Biochemist: The target is a DUF72 domain-containing protein from unclassified Acidobacteriota.

Target sequence: MNIAVIGWGSLLWCRGSLRIRTKWRGDGPVLPIEFARVSEDGRLTLVIHPGSAPQPTYWALSELDELRAARRNLKEREGCPLANIHYFPLDEASPSIPPEVETELGSWLPKHKGVEAVIWTGLKTNWEEKFDKRAFSIDEAVRHLEKLDEERRQARATYDRAKEYVQNAPPSIQTEVRKLMRERGWADAKLSDLLFEGEREK

Starting minibinder: QSPAALLRLHSAGKYDEMRELAKKFSLKEIVETYSYQAMDVPPEEAKKVGASFKKEDIEAFGKKYFGEYKNMFLDFMSGLGL

This is the structural model for those sequences.
Amino acid sequence: MNIAVIGWGSLLWCRGSLRIRTKWRGDGPVLPIEFARVSEDGRLTLVIHPGSAPQPTYWALSELDELRAARRNLKEREGCPLANIHYFPLDEASPSIPPEVETELGSWLPKHKGVEAVIWTGLKTNWEEKFDKRAFSIDEAVRHLEKLDEERRQARATYDRAKEYVQNAPPSIQTEVRKLMRERGWADAKLSDLLFEGEREK
Amino acid sequence: QSPAALLRLHSAGKYDEMRELAKKFSLKEIVETYSYQAMDVPPEEAKKVGASFKKEDIEAFGKKYFGEYKNMFLDFMSGLGL
């Protein structure tokens, strides 16, 4: 089975234990993605967030040819339970996924000859959990990053990682949070063309 | 339908449907399926984890078998009314 891993964040520049057999291709599914999740060390990470601006994603073929094995490999790189590694086509064990994601994958998969299944990290925003029931918003995310900037003298490693995750996001992913932080001096990093394949063809 | 469908119903917030479907299975079967499908516990070990389940000890059970993901397990079980 040919299984595509979808990437839009740190998987692209920090593969870790993820086992892929192709370069990242820039014609992945177009998904609603935003810096809406707070990591344990205070970074914001890109997750699928229903209603966010649609963003192009990247994909690569897994080295693994069984769905569960490919999902386990991504799970191990992400450090999360298997339930958070979502997949398409859906089966009876599949977690619920946002309707707009299901619709996009249903259109995307038939257009990519040879790809039989897709996996991705389906982590959601944890904003209400982290910030005492405050809902996620773009302003909340920007304020969070500005707070880290103010505290950087005491948490330089956390600041550097948070800034890296925003600045190193693929150039084609231009979320509202990223655009606002660029205005605040967080210029986009330039990533090597050797990490990406096929972007200009589309 | 199998106990795996309980995971989908829980993730969709369809708790009434989840509780109706759950009537078709033992709690031990449900916990076995959760261990295998959600936590990637190997099949033989997942069967033993399910067999060890005791309703009166849910929080301690979650800590023992799922460690830092105890609260994810407790949230799943709360969807069953536990």

Structural biologist: Every structure and every change in binding here is a computed prediction, not a measurement.

Biochemist: What does Ser11→Leu do to the binder?

Structural biologist: It brings a large predicted loss. Ser11, in the first helix, rests against the target's Pro95 and hydrogen-bonds to the backbone of Ser96. With leucine, no reliable binding arrangement emerges. It has no hydroxyl and is probably too bulky so close to that loop.

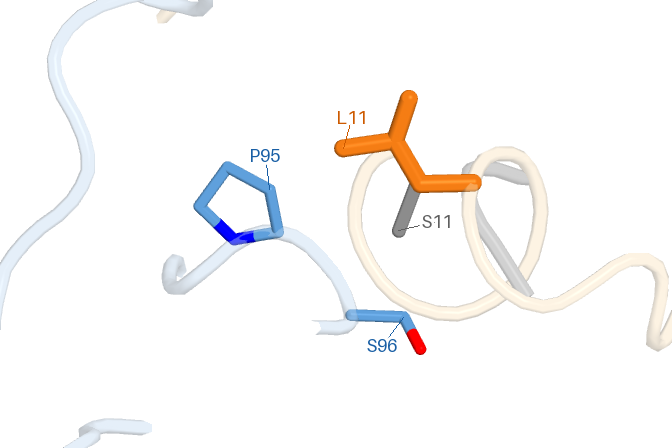
Ser11→Leu laid onto the earlier pose near Pro95 and Ser96, with the old side chain gray, the new one orange and target residues blue. Only one of the repeated predictions is pictured each time, with dashes for its possible hydrogen bonds; some don't hold up in repeat predictions, and the text doesn't count them.

Biochemist: And Tyr36→Asp?

Structural biologist: Predicted binding is much weaker. Tyr36, in helix 3, lies against the target's Arg68 and hydrogen-bonds to it through its backbone. Aspartate keeps neither contact, only grazing Arg68 and Leu82, although binder Tyr69 picks up target Cys80. A negative charge apparently cannot replace the ring's broad surface.

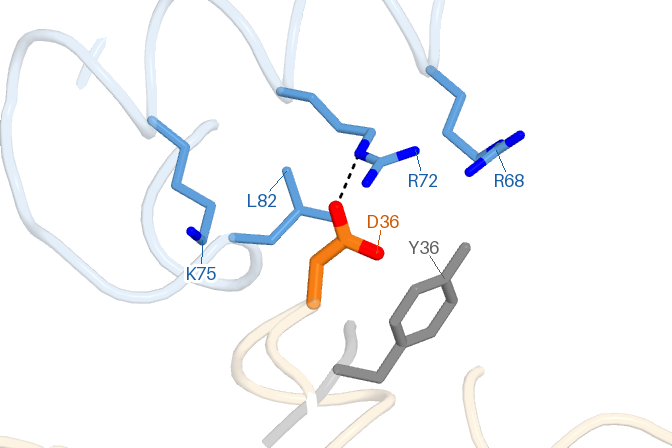
Tyr36→Asp near Arg68, Arg72, Lys75 and Leu82, with the old binder laid onto the new pose.

Biochemist: How about Arg8→His with Ser11→Tyr?

Structural biologist: That mutant comes out far behind in the prediction. The template's Arg8 leans on target Ser94, next to where Ser11 holds the same loop, but the mutant cannot be placed with confidence. Given the leucine result, I suspect bulk at position 11, though His8 may contribute.

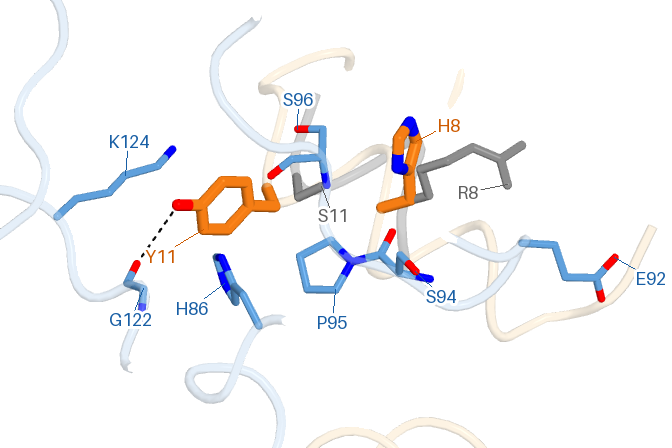
Arg8→His and Ser11→Tyr, with target residues including Ser94, Pro95 and Ser96.

Biochemist: What happens with Ala4→Arg?

Structural biologist: Predicted binding is essentially unchanged. Either side chain touches the target's Ala93 from helix 1, and arginine forms no salt bridge with neighboring Glu92. The extra length seems tolerated but unused.

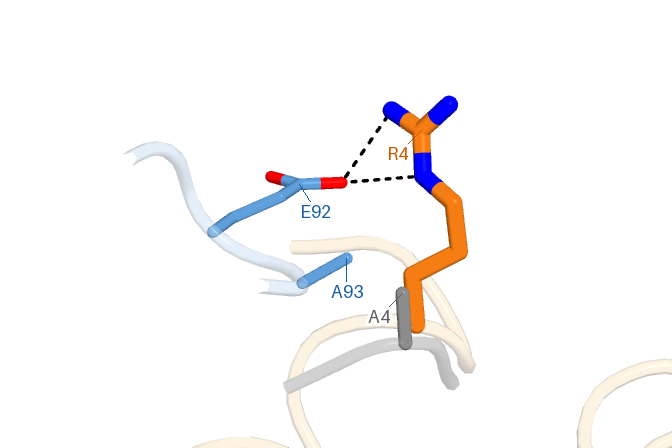
Ala4→Arg beside the target's Glu92 and Ala93.

Biochemist: And Asp40→His?

Structural biologist: The modelled interface deteriorates sharply. Asp40, in the loop after helix 3, forms salt bridges with the target's Arg68, Arg72 and Lys75, and nestles against Leu82. Histidine leaves no dependable pose, presumably because a larger, mostly neutral ring cannot balance that positive cluster.

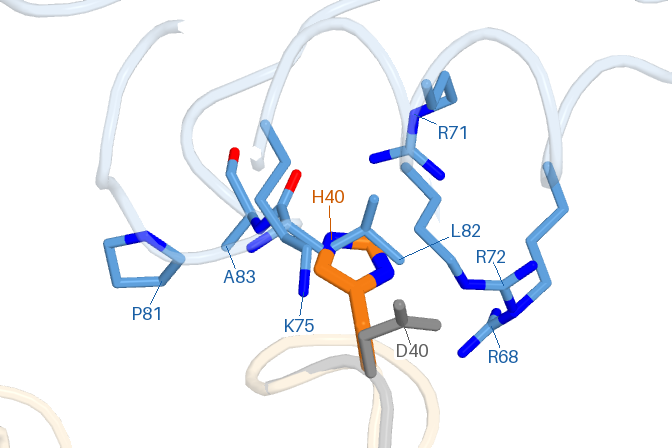
Asp40→His laid onto the earlier pose, among target residues including Arg68, Arg72 and Lys75.

Biochemist: What about Ala5→Ile?

Structural biologist: The prediction stays about level. Ala5, in helix 1, only brushes target Glu92. Isoleucine makes fuller contact, but binder Ser2 loses its hydrogen bond to that glutamate, so the two effects may cancel.

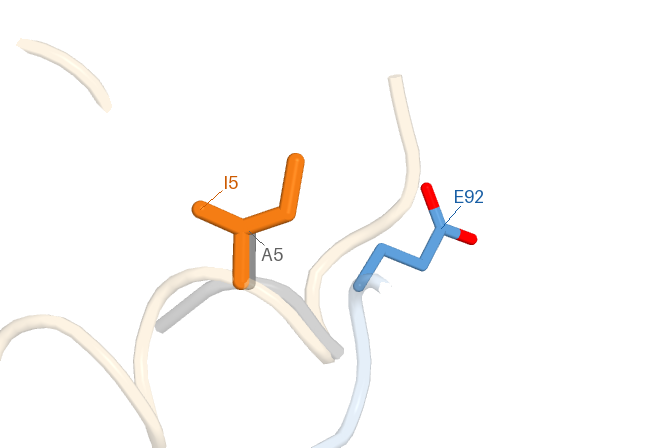
Ala5→Ile beside the target's Glu92.

Biochemist: How do Gln37→Thr and Met72→Lys fare together?

Structural biologist: There is no appreciable predicted change. Threonine in helix 3 skims the target as glutamine does. The binder's Lys72, in helix 6, keeps methionine's contact with target Pro81 and adds a hydrogen bond to Asn84. Helix 1 also gains contacts with target Asp91, Glu92 and Pro95. The contacts don't explain why these additions bring no benefit.

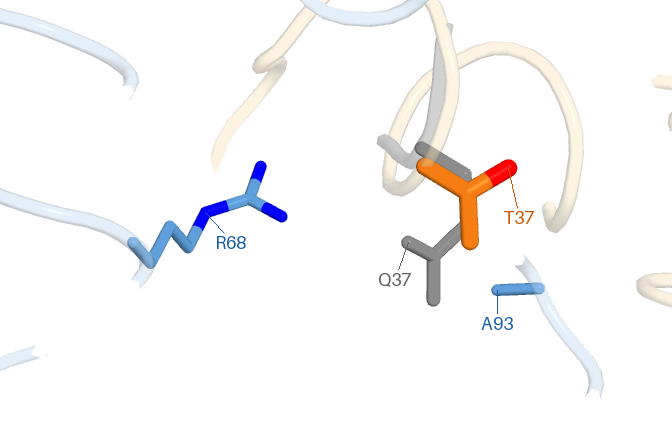
Gln37→Thr with the target's Arg68 and Ala93.

Biochemist: What does Asp40→Ser give?

Structural biologist: A large predicted loss. The salt bridges to target Arg68, Arg72 and Lys75 are no longer possible, and the binder finds no convincing position. Since small serine and larger histidine fare alike, the missing negative charge is the likeliest cause.

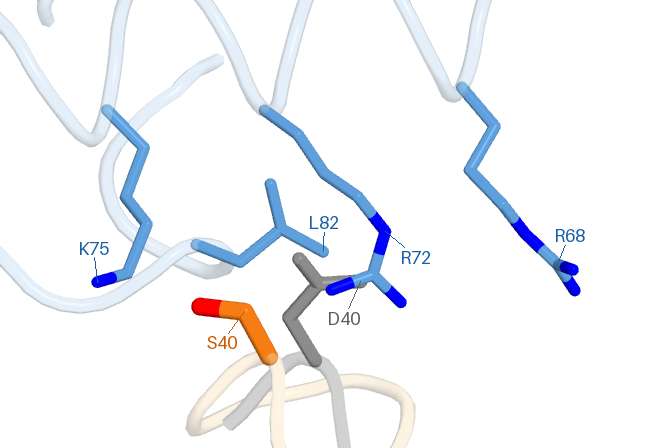
Asp40→Ser with the target's Arg68, Arg72, Lys75 and Leu82.

Biochemist: And Arg8→Asn?

Structural biologist: This mutant is predicted to bind better and becomes the template. Where arginine simply rests on target Ser94, asparagine hydrogen-bonds to that residue's backbone. A short amide seems well matched to the loop's exposed main chain, and it has less flexibility to give up on binding.

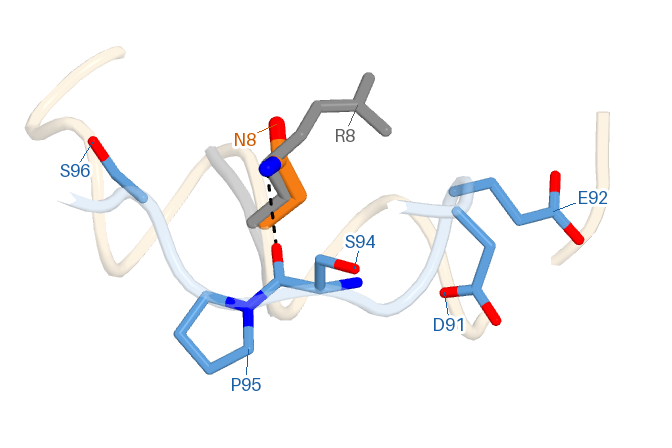
Arg8→Asn beside the target loop that includes Ser94, Pro95 and Ser96.

Biochemist: What if Asn8→Arg is combined with Tyr69→His?

Structural biologist: Predicted binding is weaker. Arg8 trades the hydrogen bond to target Ser94 for simple contact again. In a binder loop, His69 still meets target Pro81 but lacks tyrosine's hydrogen bond to the Gly79 backbone, perhaps because it is shorter. The reversion alone should cost something, so histidine's share is uncertain.

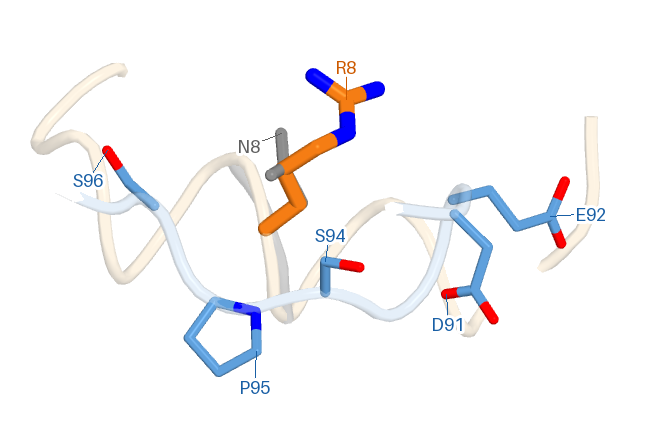
Asn8→Arg with the target's Asp91, Glu92, Ser94, Pro95 and Ser96.

Biochemist: And Asn8→Arg with Met39→Glu?

Structural biologist: The pair is predicted to bind far worse, and no trustworthy pose remains. In the template, Met39 in helix 3 covers target Pro81. Arg8 allows a defined complex in earlier designs, so suspicion falls mainly on glutamate, whose charge is ill suited to proline's nonpolar ring.

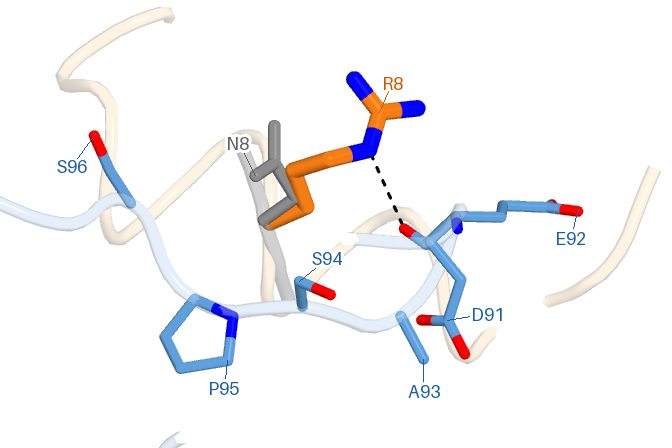
Asn8→Arg alongside the target's Asp91 through Ser96.

Biochemist: What comes of Gln1→His with Ala38→His?

Structural biologist: They come out behind in the prediction. Position 1 hardly reaches target Glu92 either way. His38, in helix 3, preserves the backbone-to-backbone hydrogen bonds with target Leu82 and Ala83 and adds contact with Ala83, while binder Ser11 loses its packing against Ser96. The ring may nudge the binder, but neither substitution is tested alone.

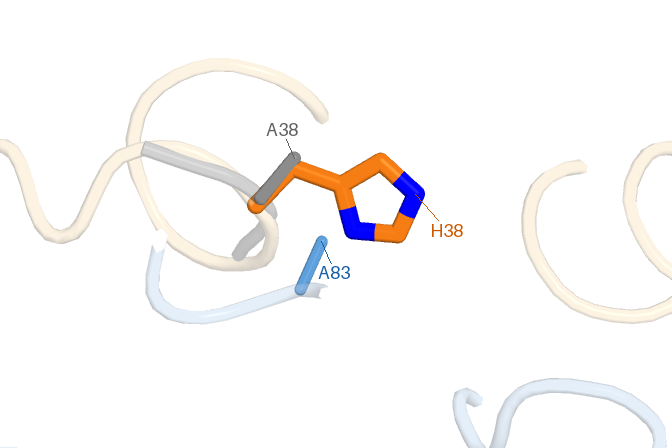
Ala38→His beside the target's Ala83.

Biochemist: How about Ala5→Ser and Gln37→Tyr?

Structural biologist: That is a predicted gain, and both carry into the template. Ser5 stays at the fringe of target Glu92, like alanine. Tyr37 settles against target Ala93, which glutamine only skims, and binder Ala4 gains contact with Glu92. The ring's reach is a plausible explanation, though the two effects are not separated.

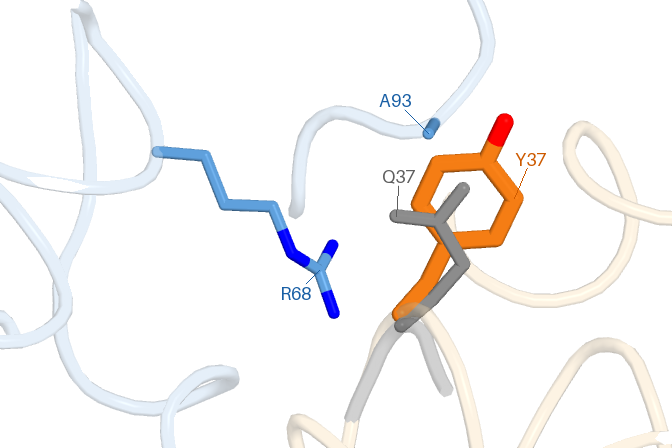
Gln37→Tyr with the target's Arg68 and Ala93.

Biochemist: And Glu29→Asp with Ala38→Val?

Structural biologist: The modelled interface improves, so the template takes both. Position 29, in helix 3, has no lasting target contact before or after. Val38 keeps the backbone bonds to target Leu82 and Ala83 and adds packing against Ala83, while binder Tyr69 slips off Cys80. Histidine also reaches Ala83, so any benefit from valine probably depends on its compact, nonpolar shape. An indirect effect of Asp29 remains possible.

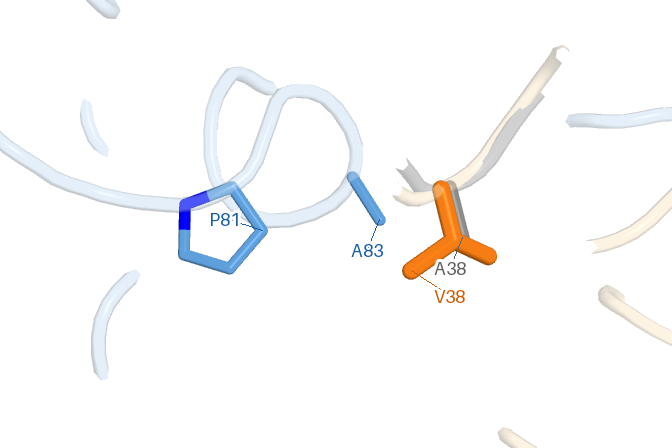
Ala38→Val with the target's Pro81 and Ala83.

Biochemist: What do Ala4→Glu and Val41→Leu do?

Structural biologist: Predicted binding is far weaker. Glu4 still touches target Glu92 and Ala93, but it places one negative charge beside another. Leu41, in a loop, is as marginal to target Arg68 as valine, and binder Ser2 gains a backbone hydrogen bond to Glu92. Because arginine is tolerated at position 4, repulsion seems likelier than crowding, though leucine may share the blame.

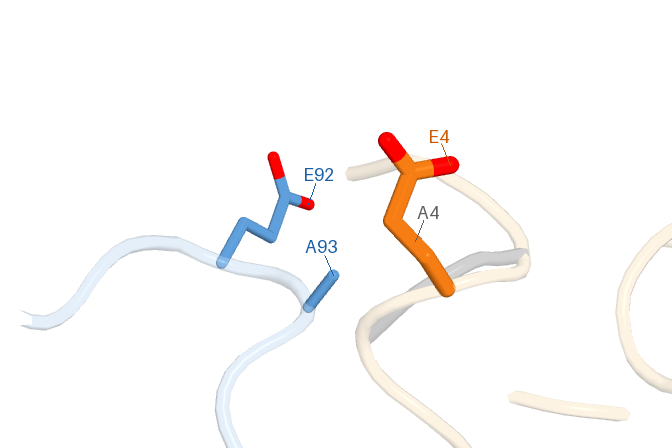
Ala4→Glu beside the target's Glu92 and Ala93.

Biochemist: And Tyr36→Leu with Val38→Thr?

Structural biologist: The result is a predicted loss. Leu36 retains the backbone hydrogen bond to target Arg68 but not the ring's packing. Thr38 keeps valine's contacts while bringing a hydroxyl toward nonpolar Ala83. Either could matter, and new contacts from binder Ser2 and Ser5 to Glu92 don't compensate. The aspartate result also suggests that position 36 benefits from its ring.

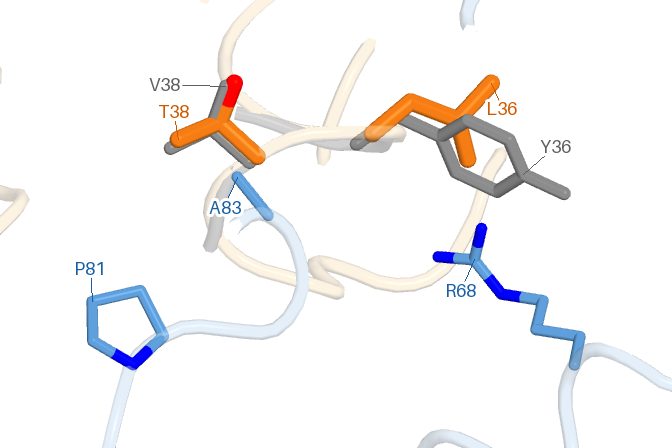
Tyr36→Leu and Val38→Thr with the target's Arg68, Pro81 and Ala83.

Biochemist: Which design comes out best overall?

Structural biologist: The one carrying Ala5→Ser, Arg8→Asn, Glu29→Asp, Gln37→Tyr and Ala38→Val. It is predicted to bind far better than the starting design, with a confidently modelled interface.

Its sequence: QSPASLLNLHSAGKYDEMRELAKKFSLKDIVETYSYYVMDVPPEEAKKVGASFKKEDIEAFGKKYFGEYKNMFLDFMSGLGL

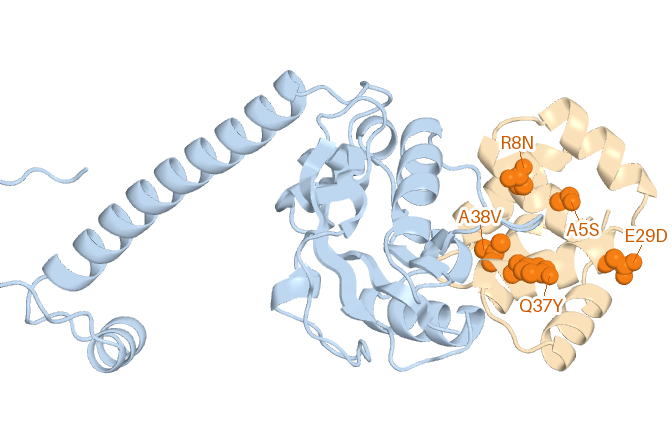
The whole final complex, with the target pale blue, the binder pale orange and side chains that differ from the start as orange spheres.

Biochemist: So what does this target want from a binder?

Structural biologist: The predictions favor a negative charge at binder position 40, facing the target's Arg68, Arg72 and Lys75, and an aromatic ring at 36 against Arg68. Position 38 pairs its backbone with target Leu82 and Ala83, and seems best with a compact nonpolar side chain. The binder's Met39, Tyr69 and Met72 surround target Pro81, with the tyrosine also bonding to Gly79, and lysine appears tolerated at 72.

Along the target loop from Glu92 to Ser96, they favor short polar side chains that can bond to its backbone: asparagine at binder position 8 and serine at 11. Tyrosine at 37, against target Ala93, probably helps too.

They argue against removing the charge at 40 or the ring at 36, and against bulk at 11. Less certainly, since the evidence comes from paired substitutions, they disfavor glutamate at 4 or 39 and histidine at 38.